# Substitutions in a minibinder against the monooxygenase component MmoB/DmpM

The binder covered an exposed strand edge of the Bacillales monooxygenase component MmoB/DmpM and an adjoining surface of arginines and hydrophobic side chains. This 85-residue minibinder approached it with its second helix and first strand.

Target: MANERVKLVGPVVRDPELAEALVAAIEADNPGVEVFVDDRGGYIRIHTPQRCRITRKSLQEALGRPITLSRIEPELVSFAGRIRYIGDDEVLFYLERED

Starting design: SLENFFERLYREFEKLVANNDDYYLDLQDVVLEIGLERGINIKVNLEYEEDDDSISLEVRADGETRVFYVYKEGGRWRVEMRKVQ

Backbone model:
Amino acid sequence: MANERVKLVGPVVRDPELAEALVAAIEADNPGVEVFVDDRGGYIRIHTPQRCRITRKSLQEALGRPITLSRIEPELVSFAGRIRYIGDDEVLFYLERED
Amino acid sequence: SLENFFERLYREFEKLVANNDDYYLDLQDVVLEIGLERGINIKVNLEYEEDDDSISLEVRADGETRVFYVYKEGGRWRVEMRKVQ
């Protein structure tokens, strides 16, 4: 009972504009998944259970300008879980090591 | 100094895990909040280990990196800090 923990994965950023865009992109790219947003006054944590997918397409639509995921990477002051980039098209946060 | 920063993280992590079983995101918060307080450029990544509620945090501060391992051994939570090559 008390030992079951939901493992949350996803990014943490300091920039509120980027955080808002990330929430929108995550909602679009992870349909039916609950998105947890925690604003700590100096950073914003945006996470989902087990798996969090973010596409460049959804993120740049939310930002209203073209972007590259490599330019977003430095804005990620933290993340939880493992991270994998698939080209410049998407980034995935997940739990399991894929060896 | 950065060594003082990492030593403070180590001590705060030890206190946190000794007092709370729900420490995962709290560890991330400790790093980010102390880094902001001290004006240090911080990046911290948290990985979940399989099966044991164990985690690791990779903390990069101003070009120096340490990994903190938080795990249970002999019924007690332990924190180890290691320098990354």
């Amino acid at each position: 009972m008390a030992n079951e923990r939901v493992k949350l994965v996803g990014p943490v950023v300091r920039d509120p504009e980027l955080a808002e865009a990330l929430v929108a992109a995550i909602e679009a790219d992870n349909p039916g998944v609950e998105v947890f947003v925690d604003d700590r006054g100096g950073y914003i944590r945006i996470h989902t259970p087990q798996r969090c997918r973010i596409t460049r397409k959804s993120l740049q639509e939310a930002l209203g300008r073209p972007i590259t995921l490599s330019r977003i990477e430095p804005e990620l002051v933290s993340f939880a879980g493992r991270i994998r980039y698939i080209g410049d098209d998407e980034v995935l946060f997940y739990l399991e090591r894929e060896d | 100094s950065l060594e003082n920063f990492f030593e403070r993280l180590y001590r705060e992590f030890e206190k946190l895990v000794a007092n709370n079983d729900d420490y995962y995101l709290d560890l991330q918060d400790v790093v980010l909040e102390i880094g902001l307080e001290r004006g240090i450029n911080i990046k911290v990544n948290l990985e979940y280990e399989e099966d044991d509620d164990s985690i690791s945090l990779e903390v990069r501060a101003d070009g120096e990196t340490r990994v903190f391992y938080v795990y249970k051994e002999g019924g007690r939570w332990r924190v180890e800090m290691r320098k990354v090559q």

All structures and binding outcomes described here were computed, not measured. Each variant was made from the current lead, initially the starting design, and compared with it. Substituted positions always belong to the binder.

## Leu46Phe/Glu47Gln

Leu46 paired its backbone with target Phe79 and Gly81 and rested against Ala80, while Glu47 formed a salt bridge with target Arg82. Following Leu46Phe/Glu47Gln, predicted binding was greatly reduced. No reliable complex emerged, so added bulk and lost charge could not be told apart as causes.

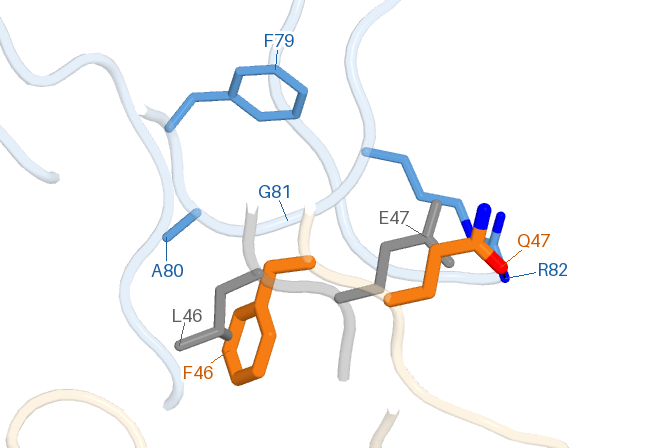
Leu46Phe/Glu47Gln near target Phe79, Ala80, Gly81 and Arg82, with old side chains gray, new ones orange and target residues blue. Here and below, any dashes link polar atoms that lie close in one sampled model; the text goes by what most predictions agree on, which may be fewer bonds.

## Lys43Arg/Leu46Met

Lys43 only grazed target Glu73, Leu76 and Val77, and Leu46 lay against target Ala80. The pair was predicted to be detrimental to binding. Arg43 hydrogen-bonded to the target's Glu73 backbone and Met46 kept the leucine's contacts, but binder Tyr48 lost its packing against target Leu8, possibly reflecting a disturbed strand.

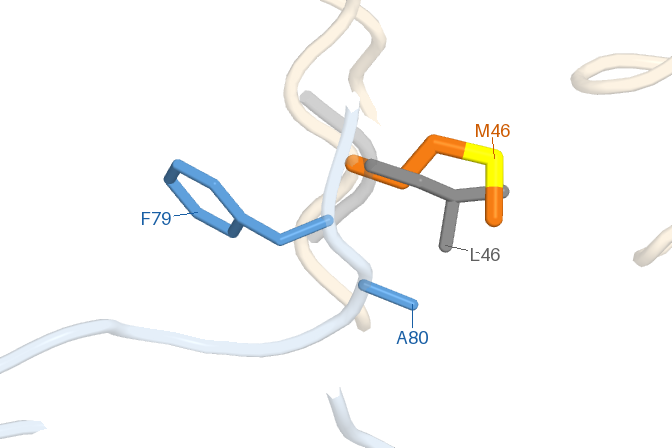
Leu46Met beside target Phe79 and Ala80.

## Asp29Glu/Leu46Lys

Asp29 formed salt bridges with target Arg40 and Arg45 and a hydrogen bond with Tyr43; Leu46 occupied the paired strand. In modelled binding, this variant was severely impaired. Its placement was uncertain, but a charge beside target Ala80 or an overlong acid may have been responsible.

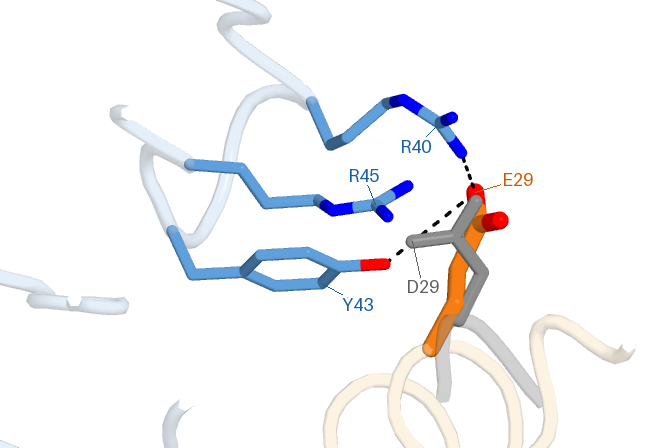
Asp29Glu among target Arg40, Tyr43 and Arg45.

## Leu36Phe/Asn45Gln

Leu36 touched target Arg14 and Gly42, and Asn45 touched target Phe79. The variant looked like a better binder in the predictions and became the current lead. Phe36 contacted target Arg14, Tyr43 and Val77, while Gln45 kept Phe79 and added a hydrogen bond to the Gly81 backbone. Either the broader hydrophobic contact or the longer amide could have helped.

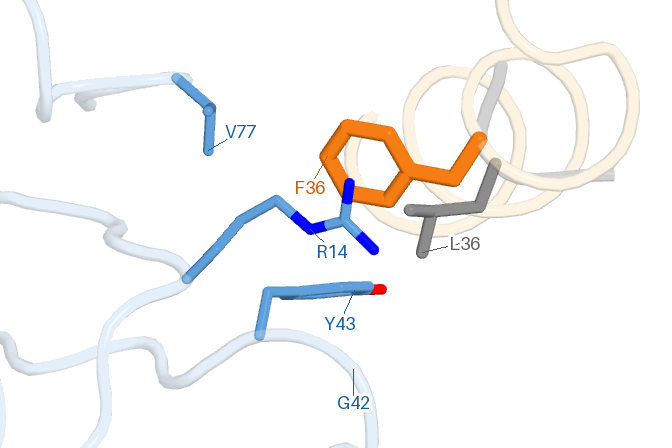
Leu36Phe near target Arg14, Gly42, Tyr43 and Val77.

## Phe36Trp/Glu50Asn

Phe36 lay against target Arg14, Tyr43 and Val77, and Glu50 sat near the like-charged target Glu96. The variant was expected to fall far short of the current lead. Asn50 made a backbone hydrogen bond with target Lys7, but Trp36 exchanged Tyr43 and Val77 for Gly42, and binder Glu33 lost its salt bridge. The larger ring probably fitted poorly.

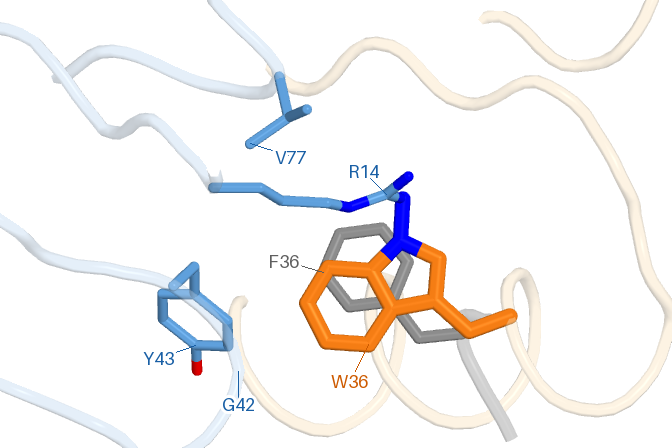
Phe36Trp near target Arg14, Gly42, Tyr43 and Val77.

## Asp29Pro/Leu46Tyr

Asp29 bridged target Arg40 and Arg45, and Leu46 paired with target Phe79 and Gly81. After these substitutions, computed binding fell sharply. The binder shifted, Pro29 merely touched the arginines, and Tyr46 kept target Ala80 but lost the backbone pairing. Proline may also have strained the helix.

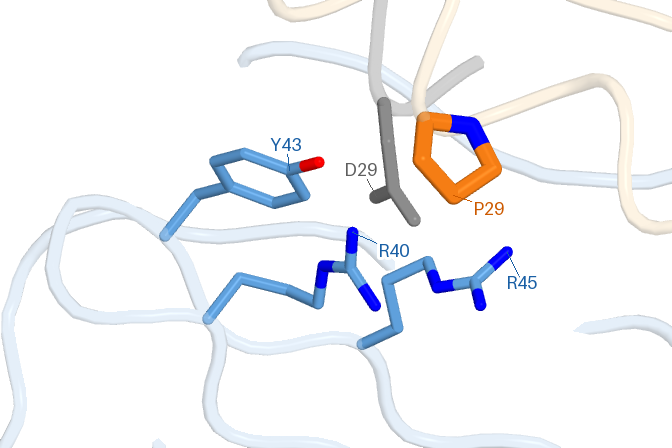
Asp29Pro among target Arg40, Tyr43 and Arg45.

## Glu33Arg/Leu46Met

Glu33 formed a salt bridge with target Arg40 and touched Tyr43; Leu46 adjoined target Ala80. The combination was likely to be highly detrimental to binding. Met46 preserved the strand contacts, but Arg33 found no stable partner, and binder Asp29 lost its bridge to target Arg45. A positive charge probably suited this basic patch poorly.

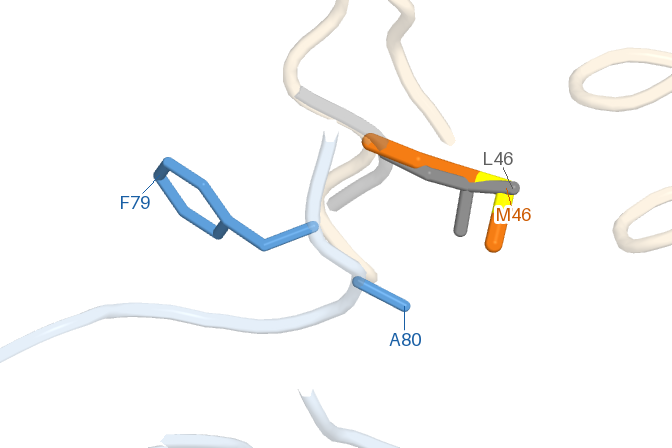
Leu46Met beside target Phe79 and Ala80.

## Asp29Ser/Leu46Thr

Asp29 neutralized target Arg40 and Arg45, and Leu46 joined the target strand. Predicted binding was heavily impaired. Ser29 hydrogen-bonded to target Tyr43 and Arg45 but could form no salt bridge, while Thr46 retained only the backbone bond to target Gly81. Both helix and strand thus appeared less well anchored.

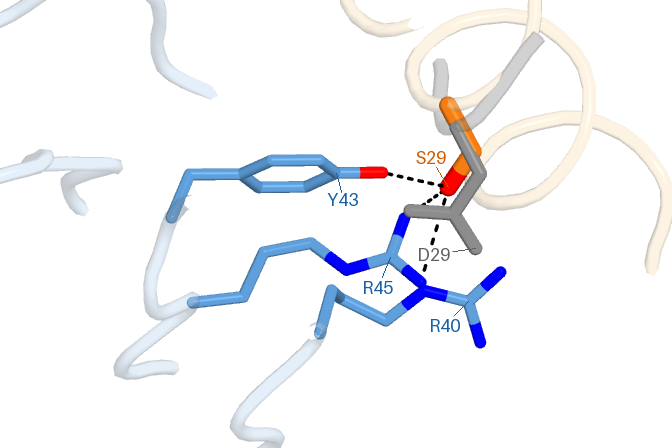
Asp29Ser among target Arg40, Tyr43 and Arg45.

## Leu32Phe/Glu33Gln

Leu32 nestled against target Tyr43, Val77 and Ser78, and Glu33 paired with target Arg40. As modelled, this variant looked like a much worse binder. It could not be placed with confidence; crowding and loss of charge were both plausible causes.

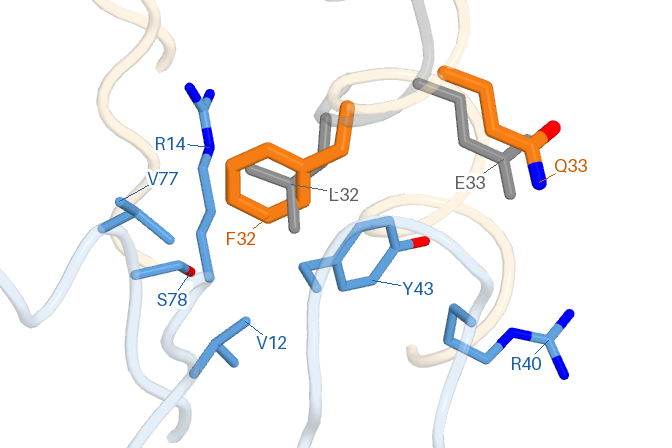
Leu32Phe/Glu33Gln near target Arg14, Arg40, Tyr43, Val77 and Ser78.

## Leu32Trp/Val44Tyr

Leu32 sat beside target Tyr43, Val77 and Ser78, and Val44 paired its backbone with target Val77 and Phe79. The variant was expected to trail the current lead by a wide margin. Trp32 contacted target Val12, Arg14 and Tyr43, Tyr44 lost the Val77 pairing, and binder Gln28 lost its hydrogen bonds. The large rings probably overfilled the interface.

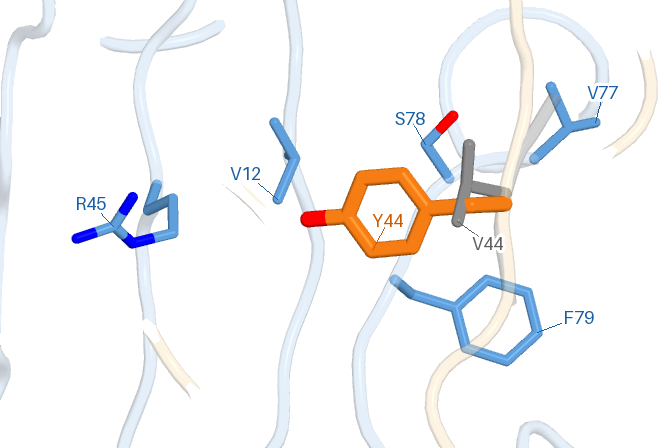
Val44Tyr near target Val77, Ser78 and Phe79.

## Glu47Pro/Glu50Arg

Glu47 bridged to target Arg82, and Glu50 lay near target Glu96. Following these substitutions, predicted binding dropped steeply. No dependable structure resulted, but proline, lacking both charge and an amide hydrogen, may have disrupted the strand.

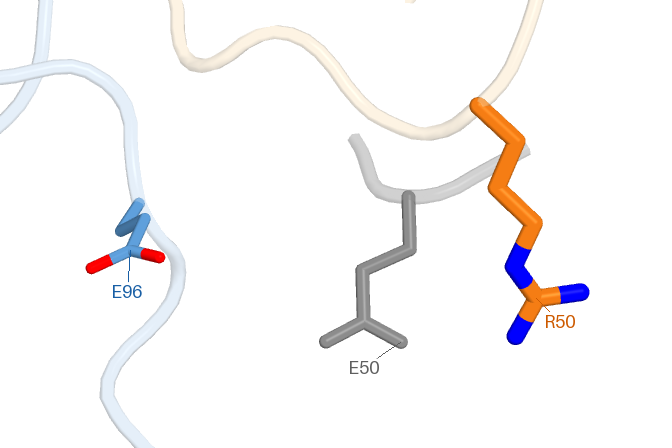
Glu50Arg near target Glu96.

## Val44Ile/Leu46Gln

Val44 and Leu46 together paired with target Val77, Phe79 and Gly81. The substitutions were predicted to harm binding severely. The binder's position was unresolved, leaving open whether extra bulk at position 44 or polarity at 46 mattered more.

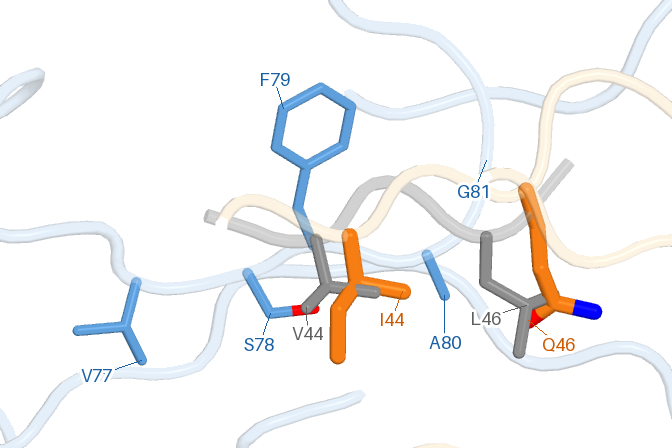
Val44Ile/Leu46Gln along target Val77 to Gly81.

## Leu32Asp/Lys43Met

Leu32 contacted target Tyr43, Val77 and Ser78. In the current lead, Lys43 touched target Leu76 and hydrogen-bonded to the backbone of Glu73, Pro74 and Leu76. Computed binding was greatly impaired. No convincing complex formed, perhaps because burying aspartate in a largely nonpolar site was costly.

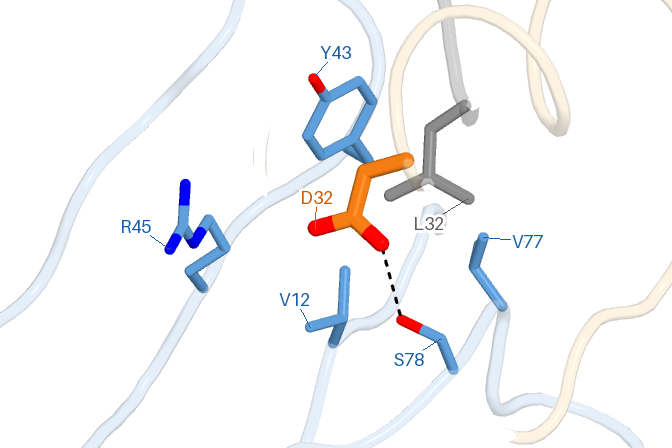
Leu32Asp near target Tyr43, Val77 and Ser78.

## Phe36Val/Glu47Met

Phe36 covered target Arg14, Tyr43 and Val77, and Glu47 paired with target Arg82. The predictions made this variant look like a worse binder. Val36 only brushed Arg14, and Met47 scarcely reached target Gly81 and Arg82. Lost packing and the missing salt bridge could each have contributed.

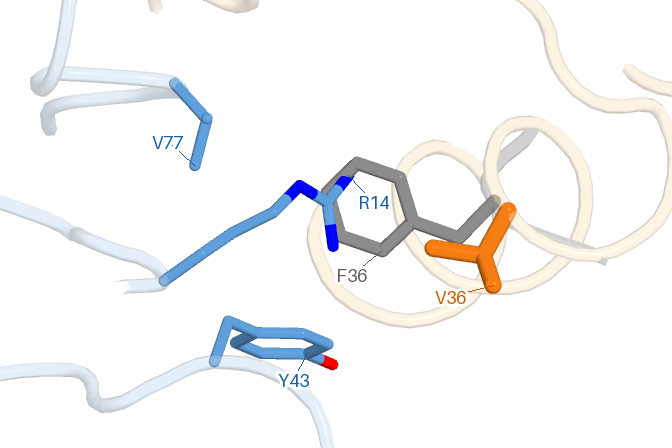
Phe36Val near target Arg14, Tyr43 and Val77.

## Glu33Asp/Phe36Ile

Glu33 engaged target Arg40 and Tyr43, while Phe36 spanned target Arg14, Tyr43 and Val77. The variant was expected to fall short of the current lead. Asp33 kept the salt bridge and hydrogen-bonded to Tyr43, but Ile36 reached only Tyr43, suggesting that reduced packing was the main cost.

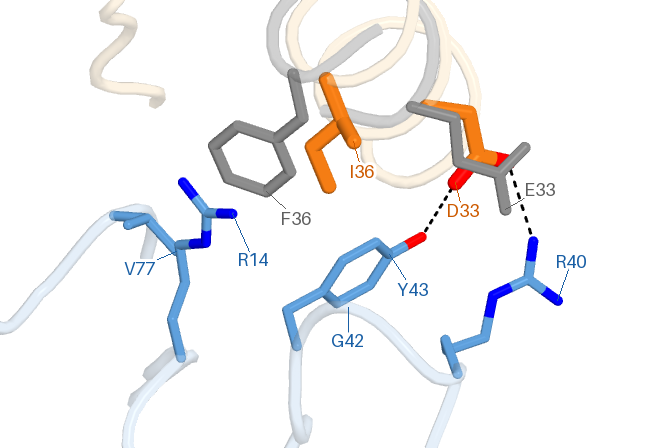
Glu33Asp/Phe36Ile near target Arg14, Arg40, Tyr43 and Val77.

## Asp29Ile/Glu49Pro

Asp29 bound target Arg40, Arg45 and Tyr43, whereas Glu49, in a loop, had no lasting target contact. With these substitutions, predicted binding was reduced. Pro49 also stayed clear, and Ile29 leaned on target Arg40 and Tyr43. Binder Asp26 replaced Glu33 as the partner of Arg40, which may have partly offset the lost charge.

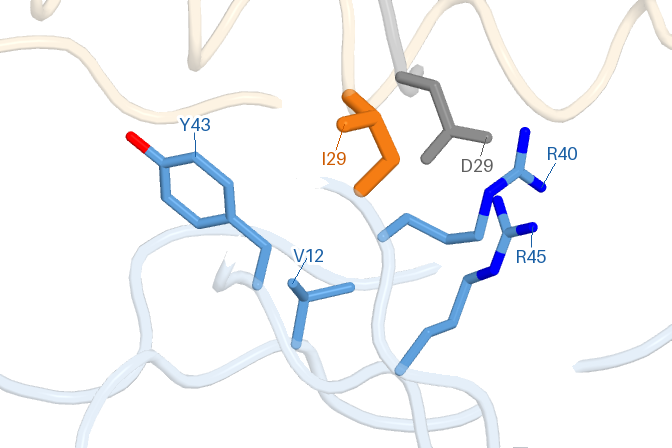
Asp29Ile among target Arg40, Tyr43 and Arg45.

## Asp21Pro/Gln45Pro

Asp21 made a backbone hydrogen bond with target Arg5, and Gln45 contacted target Phe79 and Gly81. The pair was likely to be very damaging to binding. No trustworthy structure emerged, although proline at position 45 could well have distorted the pairing strand.

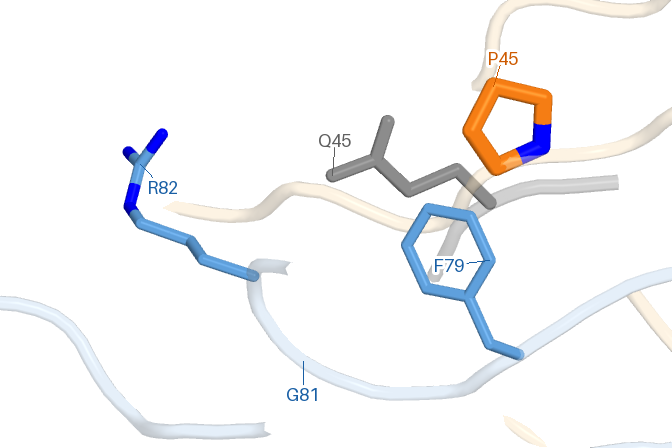
Gln45Pro near target Phe79, Gly81 and Arg82.

## Gly35Ala/Lys43Leu

Gly35, in the helix, had no persistent target contact, and Lys43 hydrogen-bonded to the backbone of target Glu73, Pro74 and Leu76. Modelled binding improved, and the variant became the current lead. Leu43 traded those bonds for hydrophobic contact with target Leu76, Val77 and Phe79. Ala35 remained off the target but may have stabilized the helix, so either substitution could have contributed.

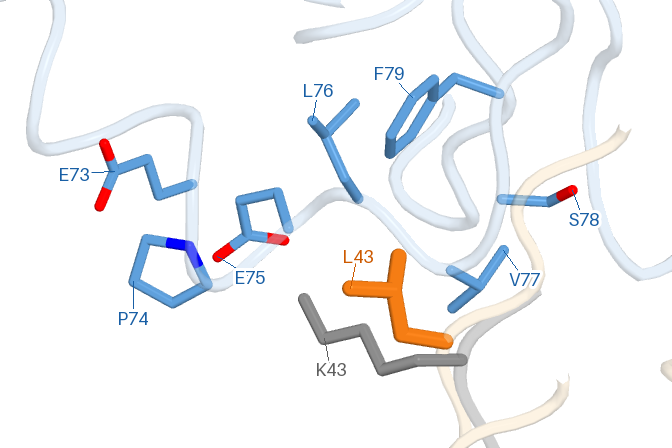
Lys43Leu along target Glu73 to Phe79.

## The final design and the target's preferences

The best design carried Gly35Ala, Leu36Phe, Lys43Leu and Asn45Gln. It had a confidently modelled interface and was predicted to bind far better than the starting design.

Final design: SLENFFERLYREFEKLVANNDDYYLDLQDVVLEIAFERGINILVQLEYEEDDDSISLEVRADGETRVFYVYKEGGRWRVEMRKVQ

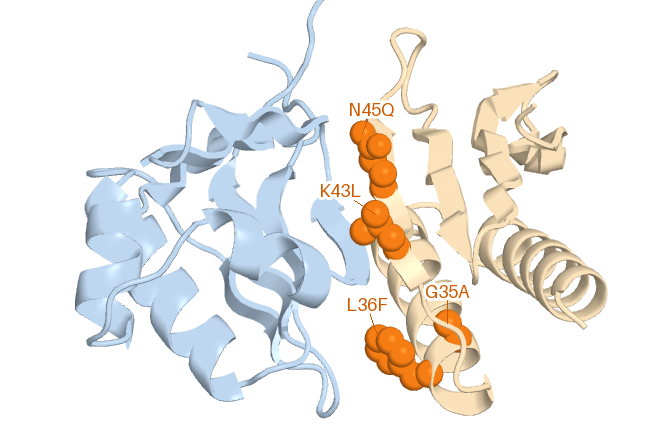
The final complex, with the target pale blue, the binder pale orange and side chains that differ from the start as orange spheres.

Because substitutions came in pairs, preferences at single positions remained inferences. The predictions favored a binder strand paired with target Val77 to Gly81 through Val44 and Leu46; every variant replacing Leu46 fared worse. Around these, they favored binder Leu43 and Gln45 against target Phe79, and an acid at position 47 for target Arg82. Binder Tyr48 and Asp22, never varied, extended the interface to target Leu8 and Arg5, respectively.

On the helix, the predictions favored aspartate at position 29 and an acid at 33, facing the target's Arg40 and Arg45 patch. They also favored leucine at 32 and phenylalanine at 36 over target Tyr43 and Val77, with alanine at 35. They argued against prolines in the contacting helix or strand, loss of the interface acids, aromatic rings at 32, 44 or 46, charges at 32 or 46, and either tryptophan or smaller aliphatic side chains at 36.